# A nanobody against a Burkholderiales tail assembly chaperone

The target is a tail assembly chaperone from Burkholderiales, or possibly one domain of it.

Target sequence: MAISIVVSETVSFKVKGTINNATGTPEPFDFRLTCERLDQEQINAKQKEDGEQPLADFLVEVTTDWSGVKTQAKENVPFSEDAYRSLLKIPGLAYLTYRTYLAEVGAKEKN

Starting nanobody: QVQLQESGGGLVQPGGSLRLSCAASGTIVSISTMGWYRQAPGKERELVASIKTSGIIRYAESVEGRFTISRDNVKNTLYLQMNSLKPEDTAMYYCRDLKHGSWGQGTQVTVSS

A model of the two together, with the target as the first chain:
């Protein structure tokens, strides 16, 4: 007898937050990422250092696509790894994105 | 400057096969995430297949099992082998360097009886 829990090979999720504009007013953002679903051993192997740069490296490696990333002119920015690294230079965004990823790929306690 | 040139498109009957090639200059396909996209008339470009530097490959559900992405590091060329072609595969196919975001100019694939 084989016991399995069915999981997808990929995950898709929104990353949401705010960034203050030039006058200090919070402006909302959200965008969607499509990422590889890694198991715990794979995550541990890929993330051995703390900090936003190691998190950005992890996120670039596991991310295959995005949507909802736009310029100020509201034009879609197609996914690329360099564009994603530029986006992740926003302070705190790599951490926010990483926490969201872990929540999406991991088992959650039912409540 | 990164330059990508697709070739190998054409007219083919349903059930037929084509092999697309993407010659790269200014980038090295073995150290970039590379991908094939397509755009049918009146539709947005969609990812068909990608290959990461690690070698991880992903396919759109609509082509999985029929298309194969590969690269030749000696020739610095990305390929898309398309088998069992269907009329809904008709589109302009684009090569893309997903690391830098560069696009090729595209090659037309038309599947029609």
């Amino acid at each position: 007898m084989a016991i399995s829990i069915v999981v997808s090979e990929t995950v898709s999720f929104k990353v949401k937050g705010t960034i203050n504009n030039a006058t200090g007013t919070p402006e909302p953002f959200d965008f969607r990422l499509t990422c590889e679903r890694l198991d715990q051993e794979q995550i541990n192997a890929k993330q051995k250092e703390d900090g936003e740069q190691p998190l950005a490296d992890f996120l670039v490696e596991v991310t295959t696509d995005w949507s909802g990333v736009k310029t100020q002119a509201k034009e879609n920015v197609p996914f690329s790894e360099d564009a994603y690294r530029s986006l992740l230079k926003i302070p705190g965004l790599a951490y926010l994105t990483y926490r969201t990823y872990l929540a999406e790929v991991g088992a959650k306690e039912k409540n | 400057q990164v330059q990508l040139q697709e070739s190998g498109g054409g007219l083919v009957q349903p059930g037929g096969s084509l092999r697309l090639s993407c010659a790269a200059s200014g980038t090295i396909v073995s150290i970039s995430t590379m991908g094939w996209y397509r755009q049918a008339p009146g539709k947005e470009r969609e990812l068909v297949a990608s290959i990461k530097t690690s070698g991880i490959i992903r396919y759109a559900e609509s082509v999985e099992g029929r298309f194969t992405i590969s690269r030749d590091n000696v020739k610095n060329t990305l390929y898309l082998q398309m088998n069992s072609l269907k009329p809904e595969d008709t589109a302009m196919y684009y090569c893309r360097d997903l690391k830098h975001g560069s696009w090729g100019q595209g090659t037309q694939v038309t599947v029609s009886s």

The site is largely acidic. The target presents Glu61, Glu81, Asp82 and the basic Lys46 on helices, Glu36 and Thr64 on strands, and Glu9 on a loop. Both chains are numbered sequentially, without an antibody numbering scheme.

All structures and binding effects here are computed, and none is measured. Each step mutates the parent sequence, the best nanobody so far, and is judged against it.

## CDR1 and CDR2 at the target's glutamates

We begin in CDR1, where serine in place of Thr33 reinforces the predicted interaction. Both residues hydrogen bond to target Glu81, so the contacts do not explain the gain, though shedding a methyl group may ease the fit. Ser33 is carried forward.

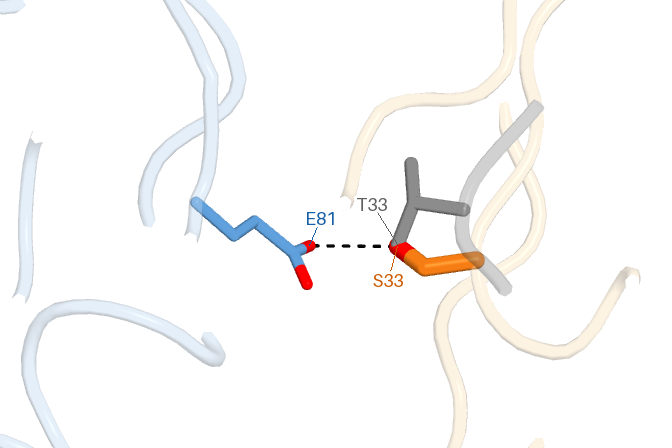
Serine in place of Thr33 beside target Glu81, with the old side chain gray, the new one orange and target residues blue. In every panel, a dashed line is a polar contact in that particular model; the discussion ignores those that don't recur across predictions.

With lysine in place of Ser33 and alanine in place of Ser54 in CDR2, the modelled interaction is greatly weakened. The serines hydrogen bond to target Glu81 and Glu61, respectively, and the variant has no reliable pose. Lysine suits an acidic surface in charge but may be too long here, while alanine cannot make a side-chain hydrogen bond. Either could be responsible.

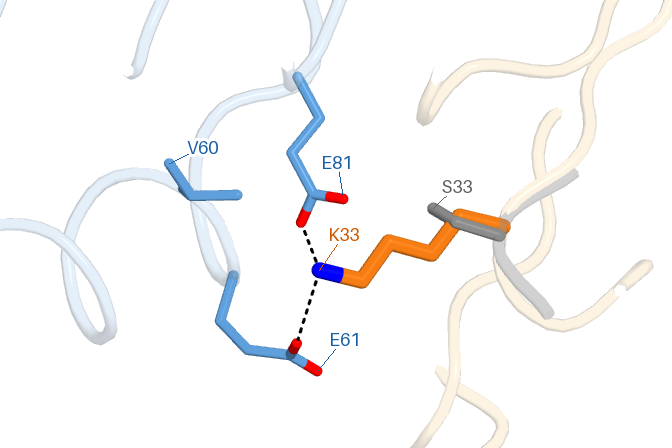
Lysine in place of Ser33, with target Val60, Glu61 and Glu81.

By the model's reckoning, leucine in place of Ile56 in CDR2 gives about as good a binder as the parent sequence. Both isomers rest against target Glu61, so branching seems to matter little here. Ile56 stays.

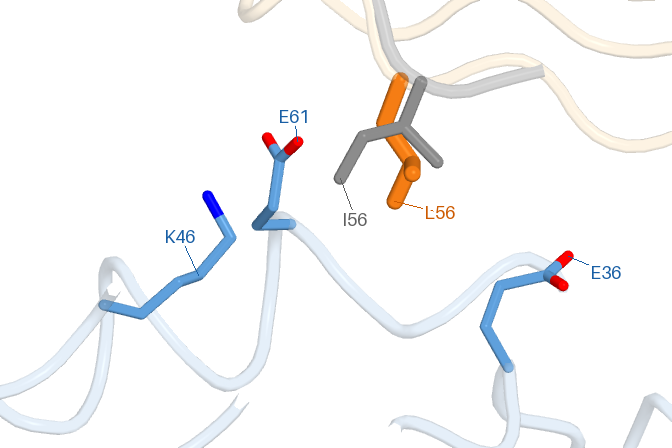
Leucine in place of Ile56, with target Glu36, Lys46 and Glu61.

With arginine in place of Lys52 and threonine in place of Ile56, both in CDR2, the predicted interaction is reinforced. Lys52 forms a salt bridge with target Glu81, lies against target Glu61 and hydrogen bonds to the backbone of target Val60 and Thr63. Arg52 keeps all this and adds a salt bridge to target Glu36 and a bond to the target's Glu61 backbone. Thr56 only grazes target Lys46 and Glu61.

Arginine's broad guanidinium group, able to serve several acceptors at once, is a plausible cause, but this step does not separate the mutations. Both join the parent sequence.

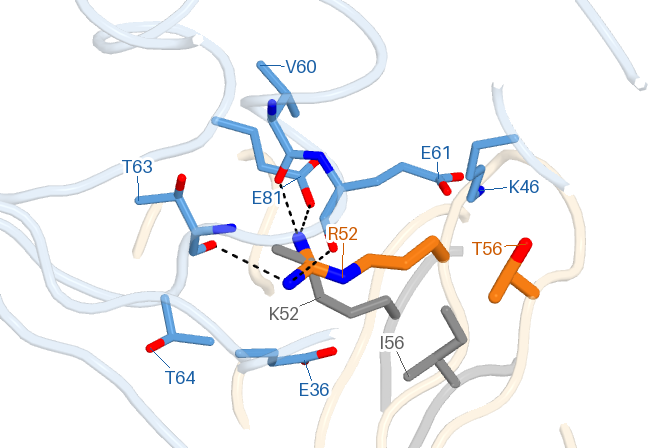
Arginine in place of Lys52 and threonine in place of Ile56, with target Glu36, Lys46, Glu61 and Glu81 among the residues drawn.

In the variant with tyrosine in place of Arg52, predicted binding is much weaker. No dependable pose emerges. A neutral ring cannot reproduce the salt bridges to target Glu36 and Glu81, and it probably fits poorly among the backbone carbonyls.

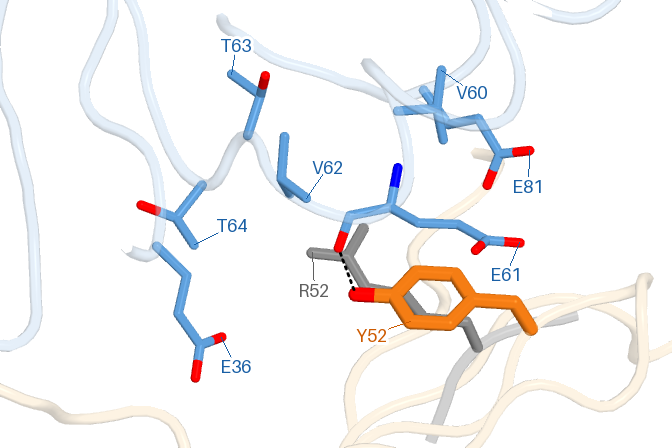
Tyrosine in place of Arg52, with target Glu36, Glu81 and the stretch from Val60 to Thr64.

## CDR3 and the flanks of CDR2

The model rates isoleucine in place of Leu98, in CDR3, far below the parent sequence. Both residues lie against target Glu81 and make a backbone-to-backbone hydrogen bond with it, so the contacts leave the loss unexplained. Branching at the beta carbon may strain the loop.

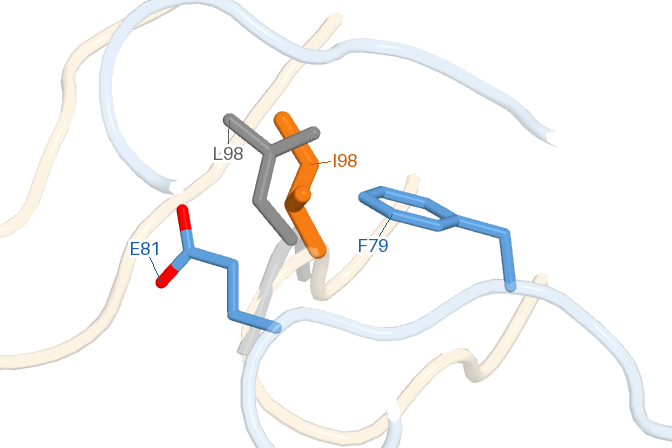
Isoleucine in place of Leu98, with target Phe79 and Glu81.

With isoleucine in place of Ser54 and histidine in place of Lys99 in CDR3, the computed interaction is severely undermined. In the parent sequence, Ser54 hydrogen bonds to target Glu61, while Lys99 pairs its backbone with target Glu81 and Asp82 and forms a salt bridge with the latter. The variant cannot be placed with confidence. It gives up both a hydroxyl and a dependable positive charge, and either loss could matter.

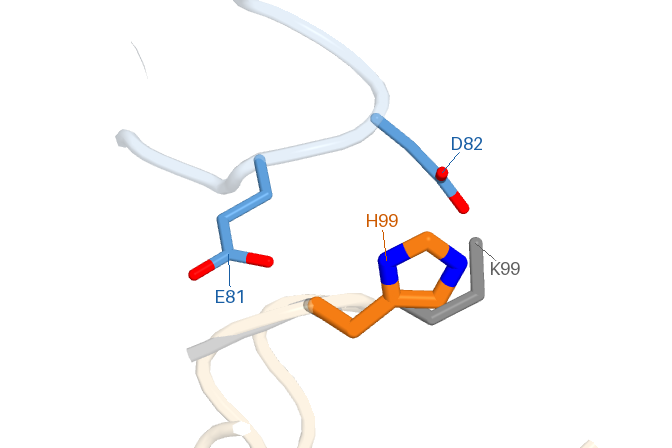
Histidine in place of Lys99, with target Glu81 and Asp82.

In the variant with asparagine in place of Thr56, predicted binding is essentially preserved. Asparagine trades threonine's glancing contacts for a hydrogen bond to target Glu61, which may merely replace a bond to water. The parent sequence keeps Thr56.

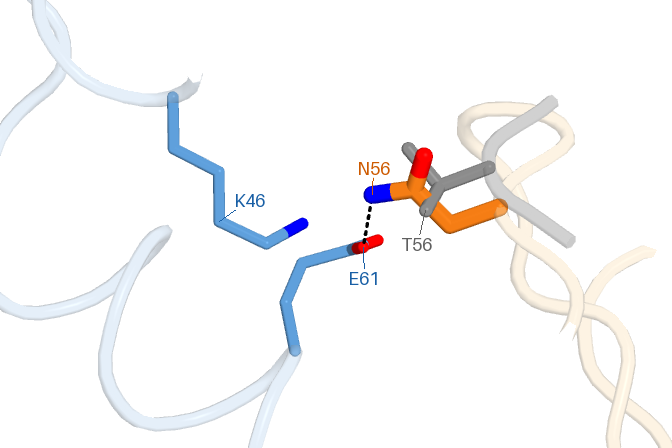
Asparagine in place of Thr56, with target Lys46 and Glu61.

By the model's reckoning, proline in place of Arg58 in CDR2 with threonine in place of Arg96 in CDR3 makes a weaker binder. Arg58 forms a salt bridge with target Glu36, which proline only brushes. Arg96 hydrogen bonds to the backbone of target Thr64, whereas threonine finds no lasting partner. New contacts from the nanobody framework to target Thr64 and Asp65 apparently do not compensate.

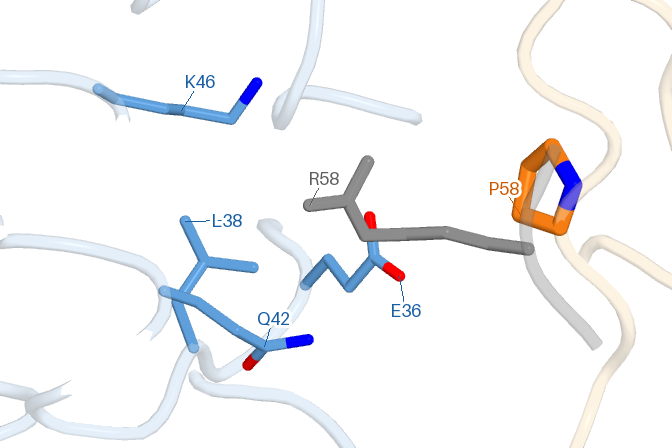
Proline in place of Arg58, with target Glu36, Leu38, Gln42 and Lys46.

With asparagine in place of Arg52 and tyrosine in place of Gly101 in CDR3, the predicted interaction is badly undermined. The model finds no convincing pose. Asparagine lacks the charge and reach to bridge target Glu36 and Glu81, and tyrosine adds bulk where glycine skims target Phe79 and Ser80. Their effects cannot be separated.

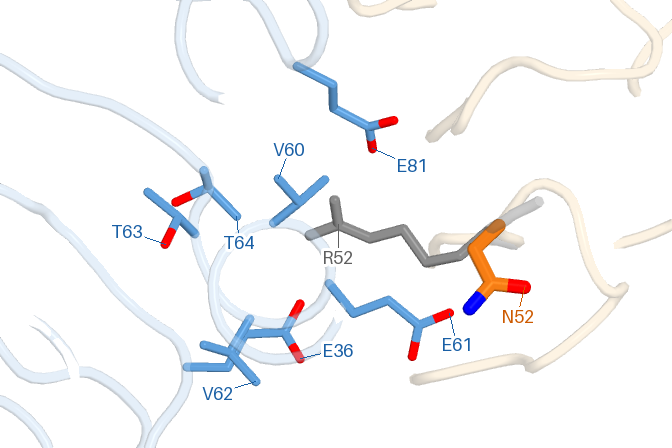
Asparagine in place of Arg52, laid onto the parent sequence's pose, with target Glu36, Glu61 and Glu81 among the residues drawn.

In the variant with valine in place of Arg58, the modelled interaction is weakened. Valine touches target Glu36 but cannot form the salt bridge. That bridge seems worth more than relief from arginine's like-charge approach to target Lys46.

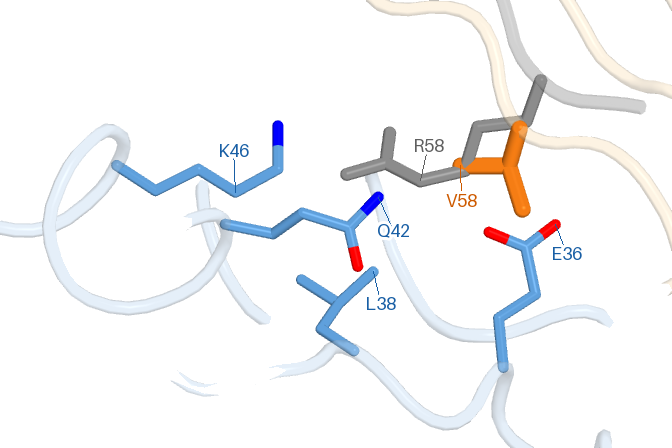
Valine in place of Arg58, with target Glu36, Leu38, Gln42 and Lys46.

## Around target Thr64 and its acidic neighbors

The model rates phenylalanine in place of Leu98 a stronger binder than the parent sequence. The ring keeps leucine's contacts with target Glu81, backbone bond included, and also reaches target Thr64. Nearby, nanobody Thr53 gains a backbone hydrogen bond to target Glu61 as Arg52 loses its bond to that residue's backbone. The larger side chain probably fills space that leucine leaves open, and Phe98 is carried forward.

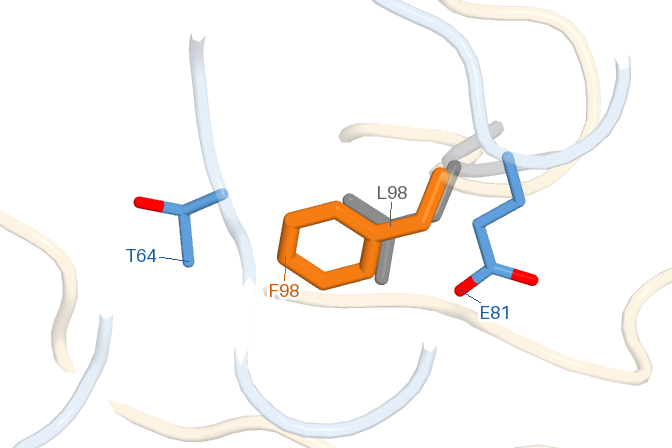
Phenylalanine in place of Leu98, with target Thr64 and Glu81.

With phenylalanine in place of Ser54 and glutamine in place of Arg58, predicted binding falls sharply. No trustworthy pose remains. The pair removes both the hydroxyl that bonds to target Glu61 and the charge that pairs with target Glu36, so neither mutation can be blamed alone.

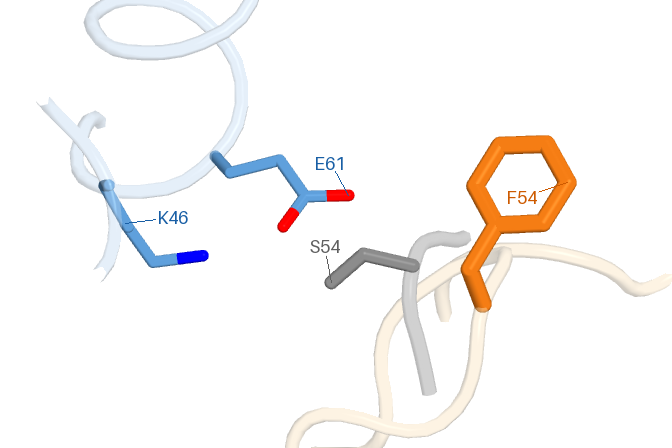
Phenylalanine in place of Ser54, laid onto the parent sequence's pose, with target Lys46 and Glu61.

In the variant with phenylalanine in place of Ser50, in CDR2, the computed interaction is greatly weakened. Serine hardly reaches target Glu36, whereas the ring presses against it. Meanwhile nanobody Leu47 loses contact with that glutamate, and Arg52 and Thr53 lose bonds to target Val60 and Glu61, respectively. Despite some new backbone bonds, the ring appears to crowd its neighbors.

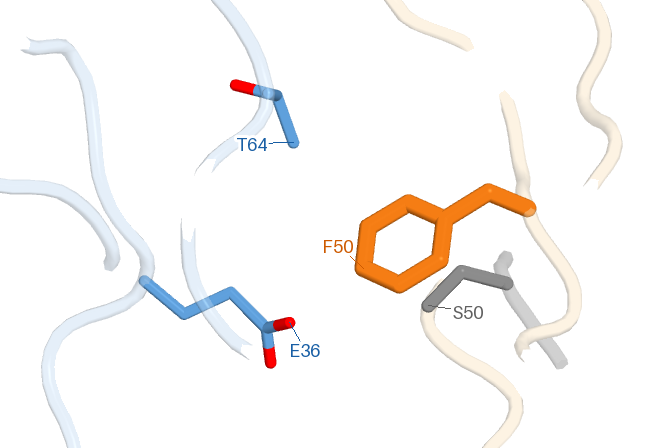
Phenylalanine in place of Ser50, with target Glu36 and Thr64.

By the model's reckoning, proline in place of Ser33 with glutamine in place of His100 in CDR3 makes a far weaker binder. Proline touches target Glu81 but cannot donate serine's hydrogen bond, while glutamine, like histidine, only skims target Ser80 and Asp82. The contacts point toward proline, though it is not tested alone.

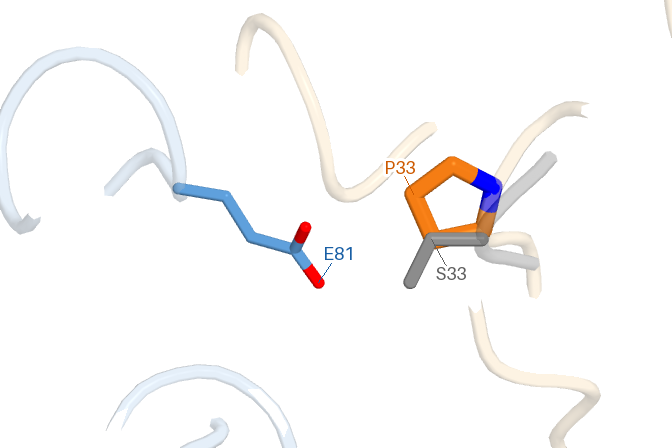
Proline in place of Ser33, with target Glu81.

With threonine in place of Ser33 and lysine in place of Arg52, both starting residues, the predicted interaction is heavily undermined. Thr33 still hydrogen bonds to target Glu81. Lys52 keeps the salt bridge to target Glu36 but loses the one to target Glu81, and exchanges backbone bonds to target Val60 and Thr63 for one to target Glu61. This fits a preference for arginine, although threonine already fares worse than serine on its own.

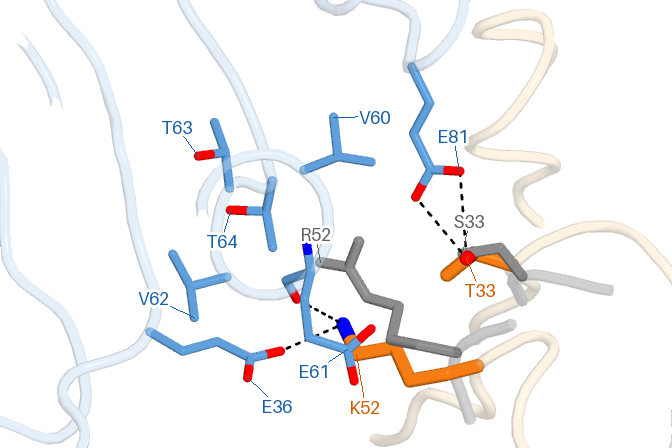
Lysine in place of Arg52 and threonine in place of Ser33, with target Glu36, Glu61 and Glu81 among the residues drawn.

## What the target wants

The best design carries Ser33, Arg52, Thr56 and Phe98. It has a confidently modelled interface and is predicted to bind far better than the starting nanobody.

Final sequence: QVQLQESGGGLVQPGGSLRLSCAASGTIVSISSMGWYRQAPGKERELVASIRTSGTIRYAESVEGRFTISRDNVKNTLYLQMNSLKPEDTAMYYCRDFKHGSWGQGTQVTVSS

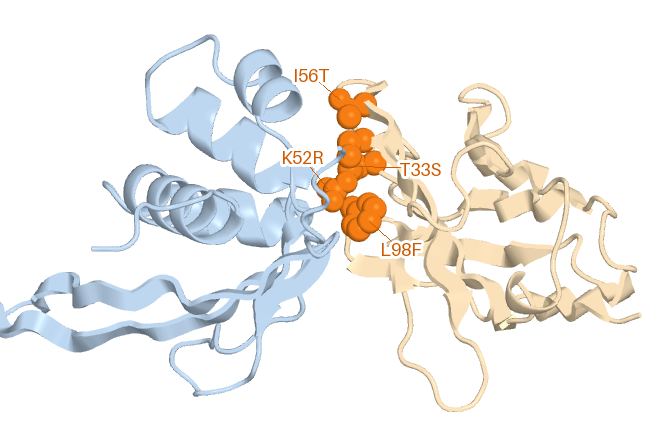
The final complex, with the target pale blue, the nanobody pale orange and side chains that differ from the start as orange spheres.

The predictions favor positive charge placed precisely against the target's acids. Nanobody Arg52 is central, spanning target Glu36 and Glu81 while bonding to the target backbone, and Arg58 adds its own salt bridge to target Glu36. Around them, the model prefers a small hydroxyl at position 33 for target Glu81 and an aromatic ring at 98 against target Thr64 and Glu81.

Nanobody Ser54, Arg96 and Lys99 also look worth keeping for their bonds to target Glu61, Thr64 and Asp82, respectively, although each is only ever changed alongside another residue. Position 56 appears tolerant of both aliphatic and small polar side chains.

The predictions argue against neutral replacements at nanobody positions 52 and 58, a bulky ring at 50 and isoleucine at 98. In this modelled interface, added bulk seems useful only where it leaves the polar network largely intact.